Shaping a minibinder for a bacterial type-2 restriction enzyme

How can a small protein hold on to a surface that is already comfortable in water? This site on a bacterial type-2 restriction enzyme mixes charged side chains, polar amides and exposed loop backbone with scattered nonpolar patches. Each polar group that a binder covers gives up some water and needs a suitable partner in return.

Target sequence: MGIELANYQVKAGEAIKAFWGNREAARQKQIESGKADQGERAGVTAGKNMDGFLALIQEIVRLNGLEHADIYLQRSALALPGYYRPTKLWDMLVVNAGLLVAAVELKSQVGPSFGNNFNNRTEEAIGTAVDLWTAYREGAFGDHPRPFVGWMMLVEDCAGSRSPVRDCSPHFPVLPDFNGASYADRYNILCRKLVQEQLYTTAAVLLSPRSAVDTGAYTELSEMTSLKTFVTTLAGHVAAVAARA

Starting minibinder, 74 residues: GEQEYIDKVYSALLKGLNDVKDNLDPKKAQALYEEAKLMAEKLKAAGFNQKFPDQWIKILEIVEETKEIVKMLS

Structure prediction before any mutation:
């Protein structure tokens, strides 16, 4: 094979087991510490739940020819310039020889409530990408090929994320895509449209039940929004960058 | 009810976090951190950490992420 996928199916399973394992441990701490004994040192480390997917992305970058690229995961190094706003923090940046290779957003959503966060996620995803590409066209990243821009979402697979969601648009009907859509469907539609509108190079949505703490199991809603498409597209982009270096 | 309330708190704090990440303003980051921490304390005192542990963990994640941003900007 001309590109390396880092055994991504095994790595995704491991990332999912770690995601649920970390959340279950934190959940148990909160249930057991119901009393105000001596203050709670949170068990929760910001952004760590998705570390398994960050590790997969890093390995794909390294194995496809950018072994020595700068991969930034620390918040002080994650800012990129915008156009409408001065800066935006990303979840991961890949820089090689001073050129932006990739910028990636990693999000998750667990139940029991999904509704309020969908709007926030949608606004952030669209605005972040529009701002990046406008800044790119205005020369903020120099004169070089377009970076890979990725968006990945892990959604809890449960009744709350799979049940149809009522919408209300009293003066103009919603687009037919949303008829009978659950929140899982809405995230899939969002990811498909982010790619269709060229806001992201690829966007993936994975569904995983809490029982996947033992199995690493996940479900995908379309080929376009699959983890395979995400990792294949990233690997190809990285290989192309490496070939031009 | 109570579930709707904690969900609205989370959504508001998440919106604030996104604004801080978009602008990297030390004053806004500090203000959000203090608000998120205070809100988490109030919710814990009302037992929300036990009644709604999943939503509670999501709020704690915002507190910790905001703390890291404040530290970065200091």
């Amino acid at each position: 094979m001309g590109i390396e996928l880092a055994n991504y199916q095994v790595k995704a399973g491991e990332a999912i087991k770690a995601f649920w394992g970390n959340r279950e441990a934190a959940r148990q701490k909160q249930i057991e510490s119901g009393k105000a004994d001596q203050g709670e040192r949170a068990g929760v480390t910001a952004g760590k739940n998705m570390d398994g997917f960050l590790a997969l992305i890093q390995e794909i970058v390294r194995l496809n020819g950018l072994e020595h690229a700068d991969i930034y995961l620390q918040r002080s190094a994650l800012a990129l310039p915008g156009y409408y706003r001065p800066t935006k923090l990303w979840d991961m940046l890949v820089v090689n020889a001073g050129l932006l290779v990739a910028a990636v957003e990693l999000k998750s959503q667990v139940g029991p409530s999904f509704g309020n966060n969908f709007n926030n996620r949608t606004e952030e995803a669209i605005g972040t990408a529009v701002d990046l590409w406008t800044a790119y066209r205005e020369g903020a990243f120099g004169d070089h090929p377009r970076p890979f821009v990725g968006w990945m979402m892990l959604v809890e697979d449960c009744a709350g994320s799979r049940s149809p969601v009522r919408d209300c648009s009293p003066h103009f009907p919603v687009l037919p895509d949303f008829n009978g859509a659950s929140y899982a469907d809405r995230y899939n539609i969002l990811c498909r449209k982010l790619v269709q509108e060229q806001l992201y190079t690829t966007a993936a949505v994975l569904l995983s039940p809490r029982s996947a703490v033992d199995t690493g199991a996940y479900t995908e809603l379309s080929e376009m929004t699959s983890l395979k498409t995400f990792v294949t597209t990233l690997a190809g982009h990285v290989a192309a960058v490496a070939a031009r270096a | 009810g109570e579930q709707e309330y904690i969900d609205k708190v989370y959504s508001a704090l998440l919106k604030g976090l996104n604004d801080v990440k978009d602008n990297l303003d030390p004053k806004k980051a500090q203000a959000l951190y203090e608000e998120a921490k205070l809100m988490a304390e109030k919710l814990k005192a009302a037992g929300f950490n036990q009644k709604f542990p999943d939503q509670w963990i999501k709020i704690l994640e915002i507190v910790e992420e905001t703390k890291e941003i404040v530290k970065m900007l200091s």

Every structure and outcome here is a computed view of the interface, and none comes from a laboratory measurement. Each mutant is made from the best design so far, called the reference, and is compared with it. Mutations always refer to binder residues, and the starting design is the first reference.

Hypothetically, would K44G make this binder worse at binding the target or better?

Result: Worse, by prediction, so K44 stays. This lysine in binder helix 2 only grazes target S33, yet the glycine mutant cannot be placed on the target with confidence. So faint a contact hardly explains the loss. Glycine makes a backbone more flexible and may unsettle the helix.

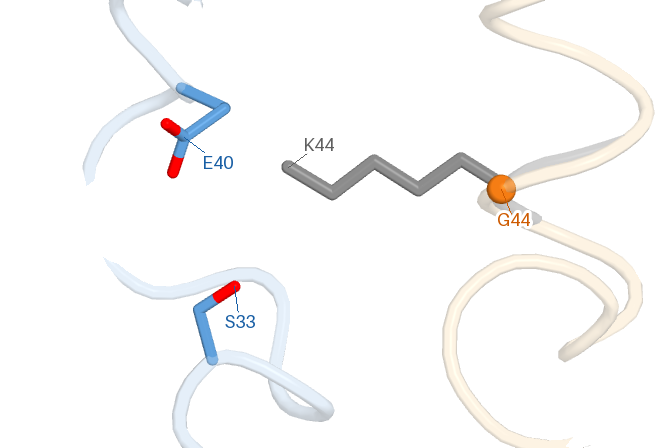
K44G is overlaid on the reference pose near target S33 and E40, with the old side chain in gray, the new residue in orange and target residues in blue. The close-ups each come from a single predicted structure, whose polar contacts are dashed; some don't hold up in repeat predictions, and the text doesn't count them.

Could you tell me whether Q55R tends to improve or spoil binding?

Result: It tends to spoil predicted binding, and the reference stands. Q55, in binder helix 3, rests against target P112. With arginine there, no reliable binding arrangement emerges. A longer, positively charged side chain may be hard to accommodate beside this loop, on a target already rich in arginine.

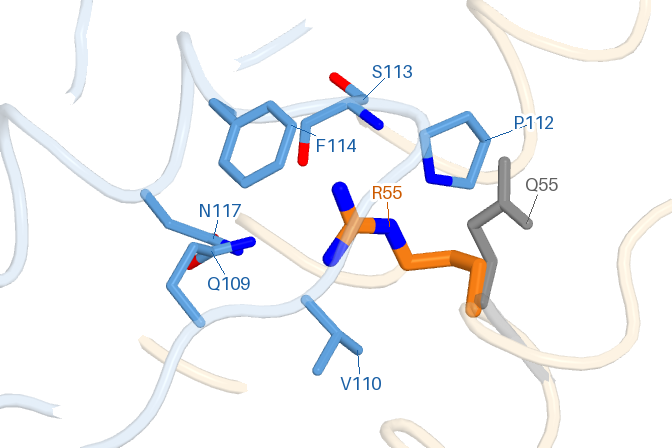
Q55R is overlaid on the reference pose beside target V110, P112, S113 and N117.

I need a binder at least as good as the reference. Does P53W clear that bar?

Result: No, its predicted binding falls short, and P53 is retained. The proline sits at the start of binder helix 3, against target R27 and I31, while the mutant's position on the target is uncertain. Proline is compact and suits the first turn of a helix, so tryptophan may both crowd the target and alter the local backbone.

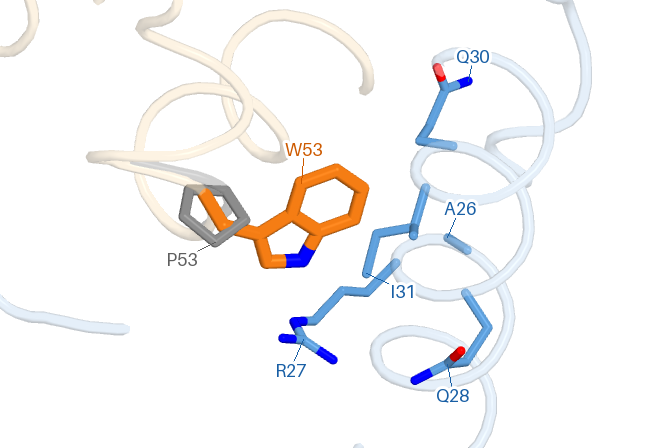
P53W is shown with target A26, R27, Q30 and I31.

Would you keep the K21T mutant or drop it?

Result: Drop it; modelled binding suffers. K21, in binder helix 1, lies against target L89, and the two residues share a backbone hydrogen bond. It also sits close to the like charges of target R75, K88 and K107. Threonine removes that repulsion, but the mutant has no convincing placement. Its short, branched side chain may lose the packing or disturb the backbone pairing.

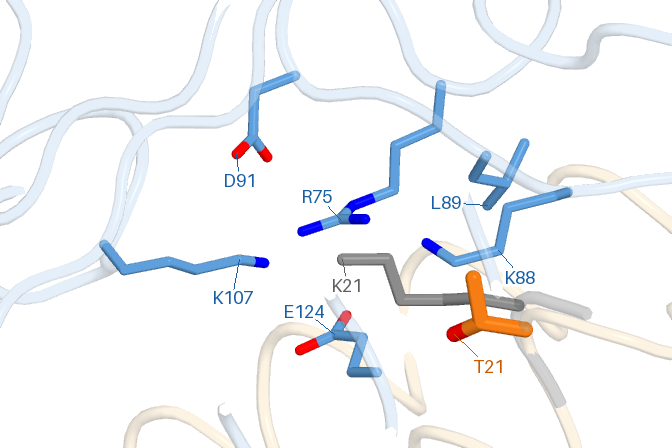
K21T is shown among target R75, K88, L89, D91 and K107.

Does K21M impair binding to the target?

Result: Yes, predicted binding is impaired, so the lysine stays. Methionine is long, unbranched and uncharged, and in principle could cover target L89 without repelling the nearby positive groups. Even so, no dependable complex emerges. The contacts do not explain this, though the outcome suggests that lysine supplies something beyond length.

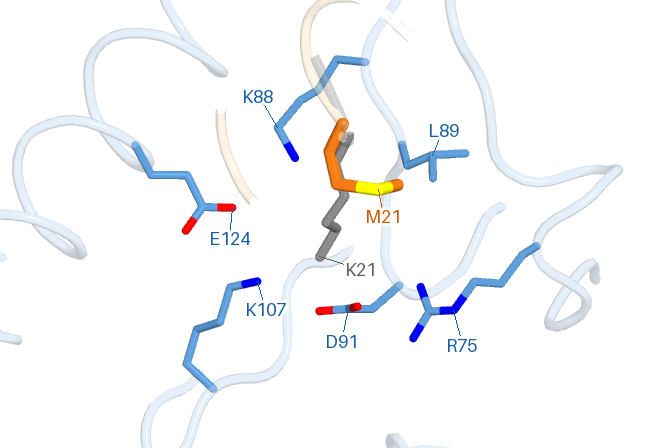
K21M is overlaid on the reference pose near target K88, L89, D91 and E124.

True or false: N23S would cost the binder some of its binding.

Result: False; computed binding is about the same. N23, at the end of binder helix 1, brushes target P86 and T87, and serine keeps only the light touch on T87. Elsewhere, binder S11 loses its hydrogen bond to target N120, and binder N18 parts from target E124, apparently at little cost. With no gain, the reference is unchanged.

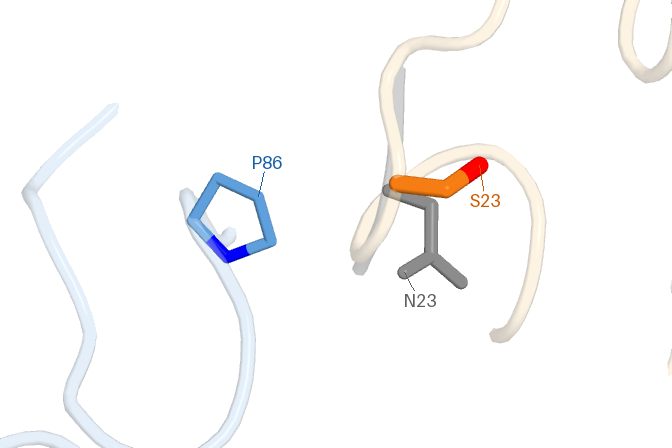
N23S is shown beside target P86.

Would K15R, hypothetically, make binding worse or better?

Result: Neither, according to the prediction, so K15 remains. This helix 1 lysine has only glancing contact with target N120 and E123, and arginine just reaches N120. The same binder S11 and N18 contacts disappear as with N23S, along with that between binder L60 and target V44. Exchanging positive side chains at the rim seems to matter little.

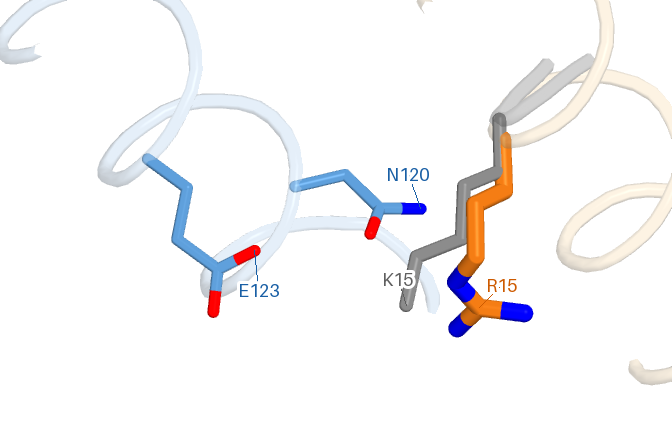
K15R is shown with target N120 and E123.

Does Q50Y tend to improve binding or spoil it?

Result: It is predicted to spoil it, and is set aside. Q50, in the binder loop before helix 3, hydrogen-bonds to the backbone of target I31 and nestles against I31 and G34. The tyrosine mutant finds no trustworthy fit. A rigid aromatic ring probably cannot present a hydrogen-bonding group where the flexible amide does.

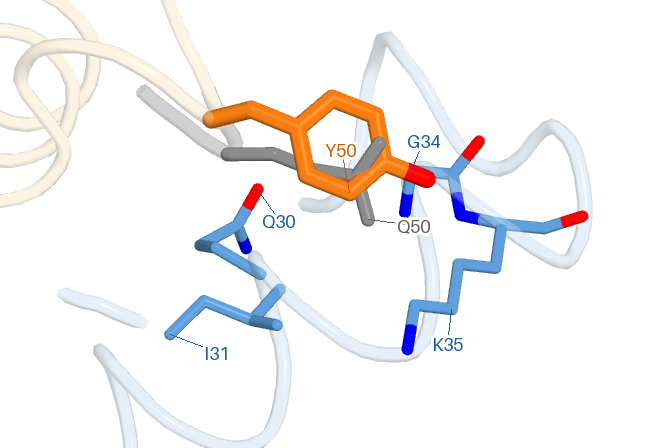
Q50Y is shown with target Q30, I31, G34 and K35.

The binder must be at least as good as the reference. Does K8R qualify?

Result: Yes, it roughly matches the reference in predicted binding, but does not replace it. K8, in binder helix 1, skims target N116, whereas arginine has no lasting partner. Binder P53 also loses contact with target I31. Position 8 appears to contribute little with either side chain.

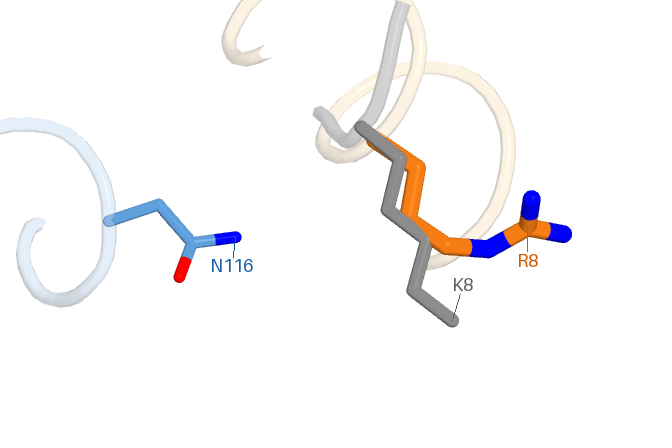
K8R is shown near target N116.

Should N49E be kept or dropped?

Result: Drop it; predicted binding suffers. Binder N49, in the loop before helix 3, hydrogen-bonds to the backbone of target Q30. With glutamate, the binder cannot be positioned reliably. Asparagine can donate a hydrogen bond to a backbone carbonyl and charged glutamate cannot, which may account for the loss.

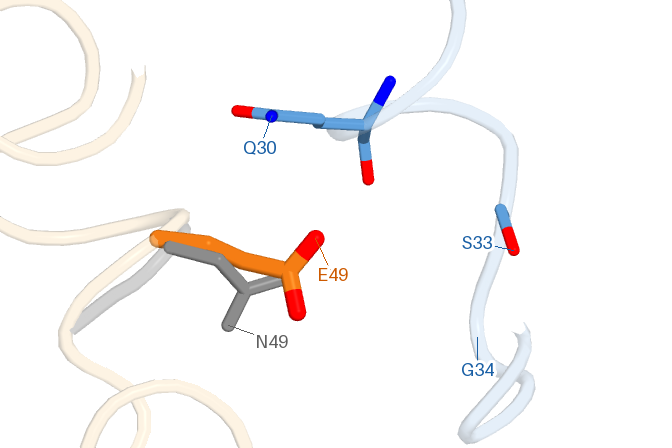
Binder N49E is shown with target Q30, S33 and G34.

Does D22S impair binding?

Result: No, it improves predicted binding, and this mutant becomes the reference. D22, near the end of binder helix 1, forms a salt bridge with target R85 and lies against R85 and K88. Serine still touches R85 and hydrogen-bonds to it, while binder S11 loses its bond to target N120. Giving up a salt bridge looks costly, but a small neutral hydroxyl may fit better and be easier to strip of water than a carboxylate.

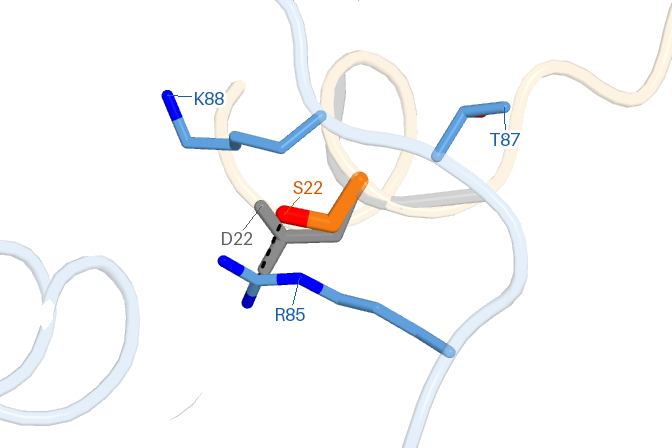
D22S is shown with target R85, T87 and K88.

True or false: K21S would cost the binder some of its binding.

Result: True, and the predicted loss is large, so K21 stays. In this reference the lysine retains its packing and backbone hydrogen bond with target L89, despite the like charge of target K107 nearby. The serine mutant has no well-defined place on the target. Serine may be too small to cover L89, but size cannot be the whole explanation, since methionine also fares worse than lysine.

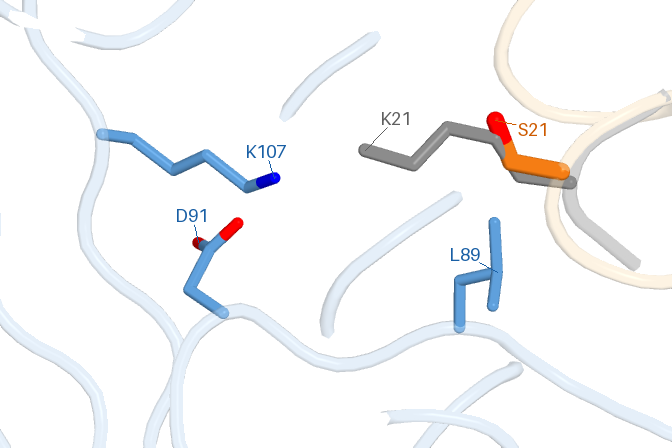
K21S is overlaid on the reference pose beside target L89, D91 and K107.

Suppose the binder carries Q55L: would it bind worse or better?

Result: Neither; modelled binding is about level, and Q55 is retained. Leucine leans on target P112 from binder helix 3, just as glutamine does. The amide therefore seems dispensable. Taken with Q55R, this suggests that the position suits an uncharged side chain of moderate size.

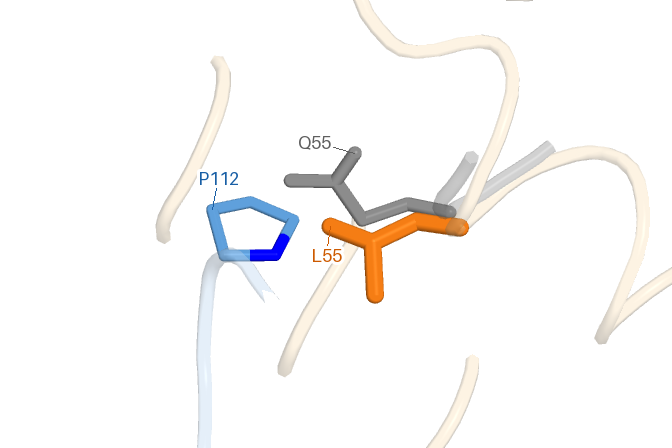
Q55L is shown beside target P112.

Can you say whether E65D tends to improve or spoil binding?

Result: It seems to do neither in the prediction, so E65 remains. In the current reference this helix 3 glutamate only brushes target A46, while aspartate forms a salt bridge with target R75. Glutamate makes that bridge in the starting design, so either acid can probably reach the arginine. An exposed ion pair may also yield little in competition with water.

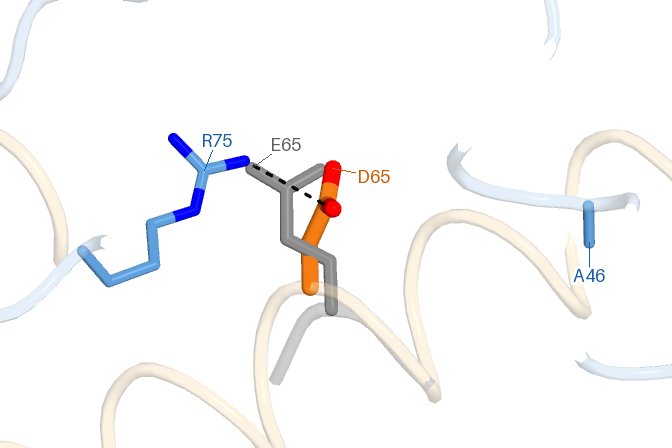
E65D is shown with target A46 and R75.

I need a mutant that at least equals the reference. Does W56F clear that bar?

Result: Yes, and it surpasses it in predicted binding, so W56F joins D22S in the reference. W56, in binder helix 3, lies against target Q30 and hydrogen-bonds to it. Phenylalanine keeps the packing but has no ring nitrogen to make the bond. The aromatic surface appears to be the useful part, and the smaller ring may settle more easily.

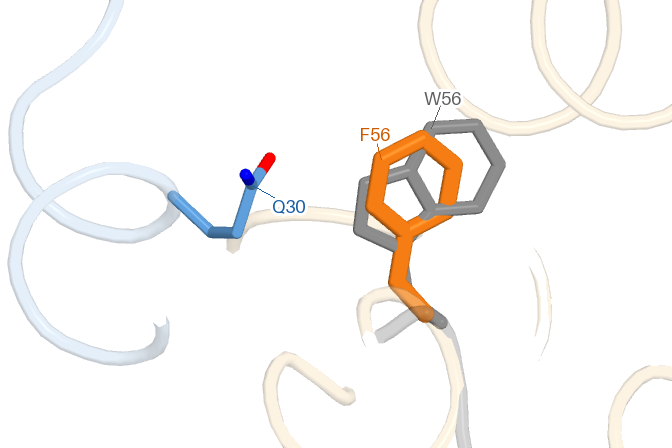
W56F is shown beside target Q30.

Would you keep K58D or drop it?

Result: Keep it; computed binding improves, and the reference now carries it too. K58, in binder helix 3, hydrogen-bonds to the backbone of target V110. Aspartate instead forms a salt bridge with target R23, and binder N49 gains a hydrogen bond to target Q30. The charge reversal plausibly suits the region around target R23, R27 and R210, though the adjustment in the loop may also help.

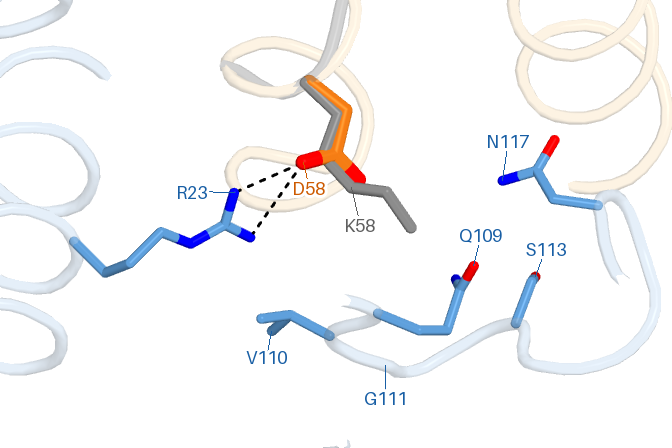
K58D is shown with target R23, Q109, V110 and G111.

Does N49E impair binding when made in this updated reference?

Result: Yes, predicted binding is severely impaired, and the asparagine stays. Binder N49 now hydrogen-bonds to target S33 and to both the backbone and side chain of target Q30. Glutamate merely rests against Q30. Next door, binder Q50 loses its hold on target I31 and S33, suggesting that the disruption spreads along the loop. New contacts from binder S11 to target N117, and from binder D54 to target R23 and V110, do not compensate.

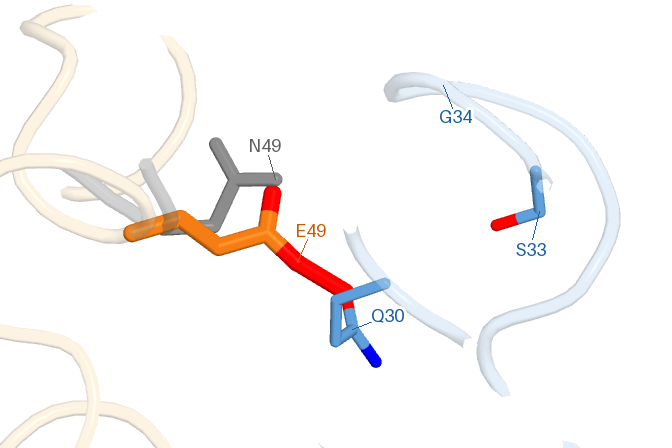
Binder N49E is shown in the updated design with target Q30, S33 and G34.

True or false: Q50E would give up some binding to the target.

Result: True, predicted binding drops, and the reference stands. Binder Q50 touches target I31 and hydrogen-bonds to the backbone of target I31 and S33. Glutamate bonds to the backbone of target G34 instead. Binder N49 loses its bond to the side chain of target Q30, although binder D54 gains a backbone hydrogen bond to target R23. Glutamate has nearly the shape of glutamine, so the missing donor or the added charge is the likely cause.

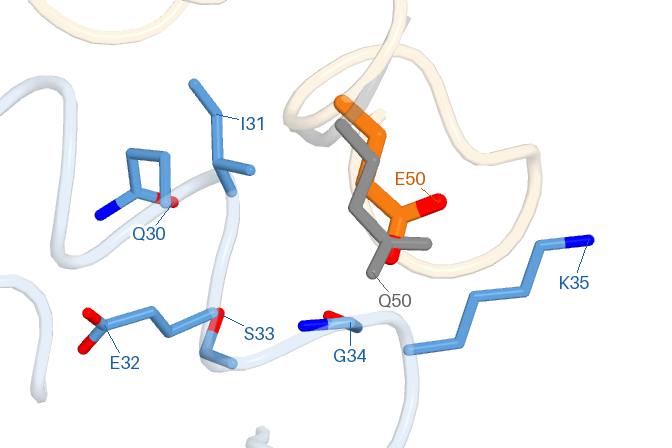
Q50E is shown with target Q30, I31, E32, S33 and G34.

The best design of the series combines D22S, W56F and K58D. Its predicted binding is far better than that of the starting design, and its interface is modelled with confidence.

Final sequence: GEQEYIDKVYSALLKGLNDVKSNLDPKKAQALYEEAKLMAEKLKAAGFNQKFPDQFIDILEIVEETKEIVKMLS

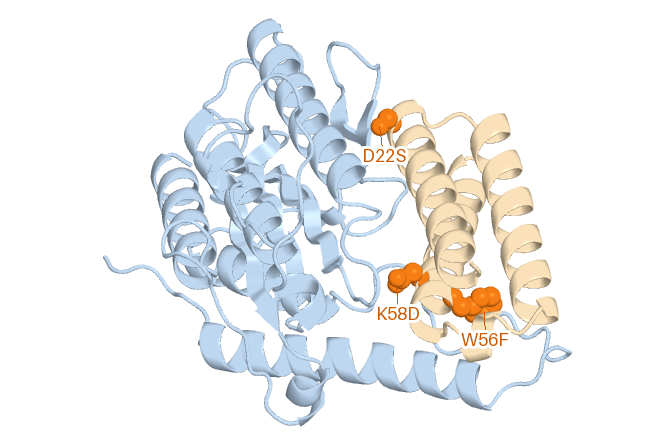
The whole final complex is shown with the target in pale blue, the binder in pale orange and the side chains from D22S, W56F and K58D as orange spheres.

What does this target want from a binder? Along helix 3, the predictions favor acids facing the target's arginines. Binder D58 pairs with target R23, and the final model also pairs binder E61 with R23, binder D54 with target R23, R27 and R210, and binder E65 and E68 with target R75. Aspartate serves about as well at position 65. Among these charges, the favored packing is compact: binder P53 against target R27 and I31, binder F56 against target Q30, and glutamine or leucine at 55 against target P112. Binder I57 and L60 cover target V44, and binder I69 and M72 cover target L89, though no mutant tests them.

In the binder loop, the predictions favor the neutral amides N49 and Q50, which hydrogen-bond along target Q30 to S33. On binder helix 1, they favor K21 beside target L89, despite nearby positive charges, and a small hydroxyl at 22 facing target R85. Binder positions 8, 15 and 23 tolerate the conservative mutations tried.

The predictions argue against glutamate at binder position 49 or 50, tyrosine at 50, tryptophan at 53, arginine at 55, glycine at 44, and threonine, methionine or serine at 21. Even on this arginine-rich site, they favor negative charge only at particular positions, and neutral hydrogen-bond donors where the binder loop meets the target's backbone.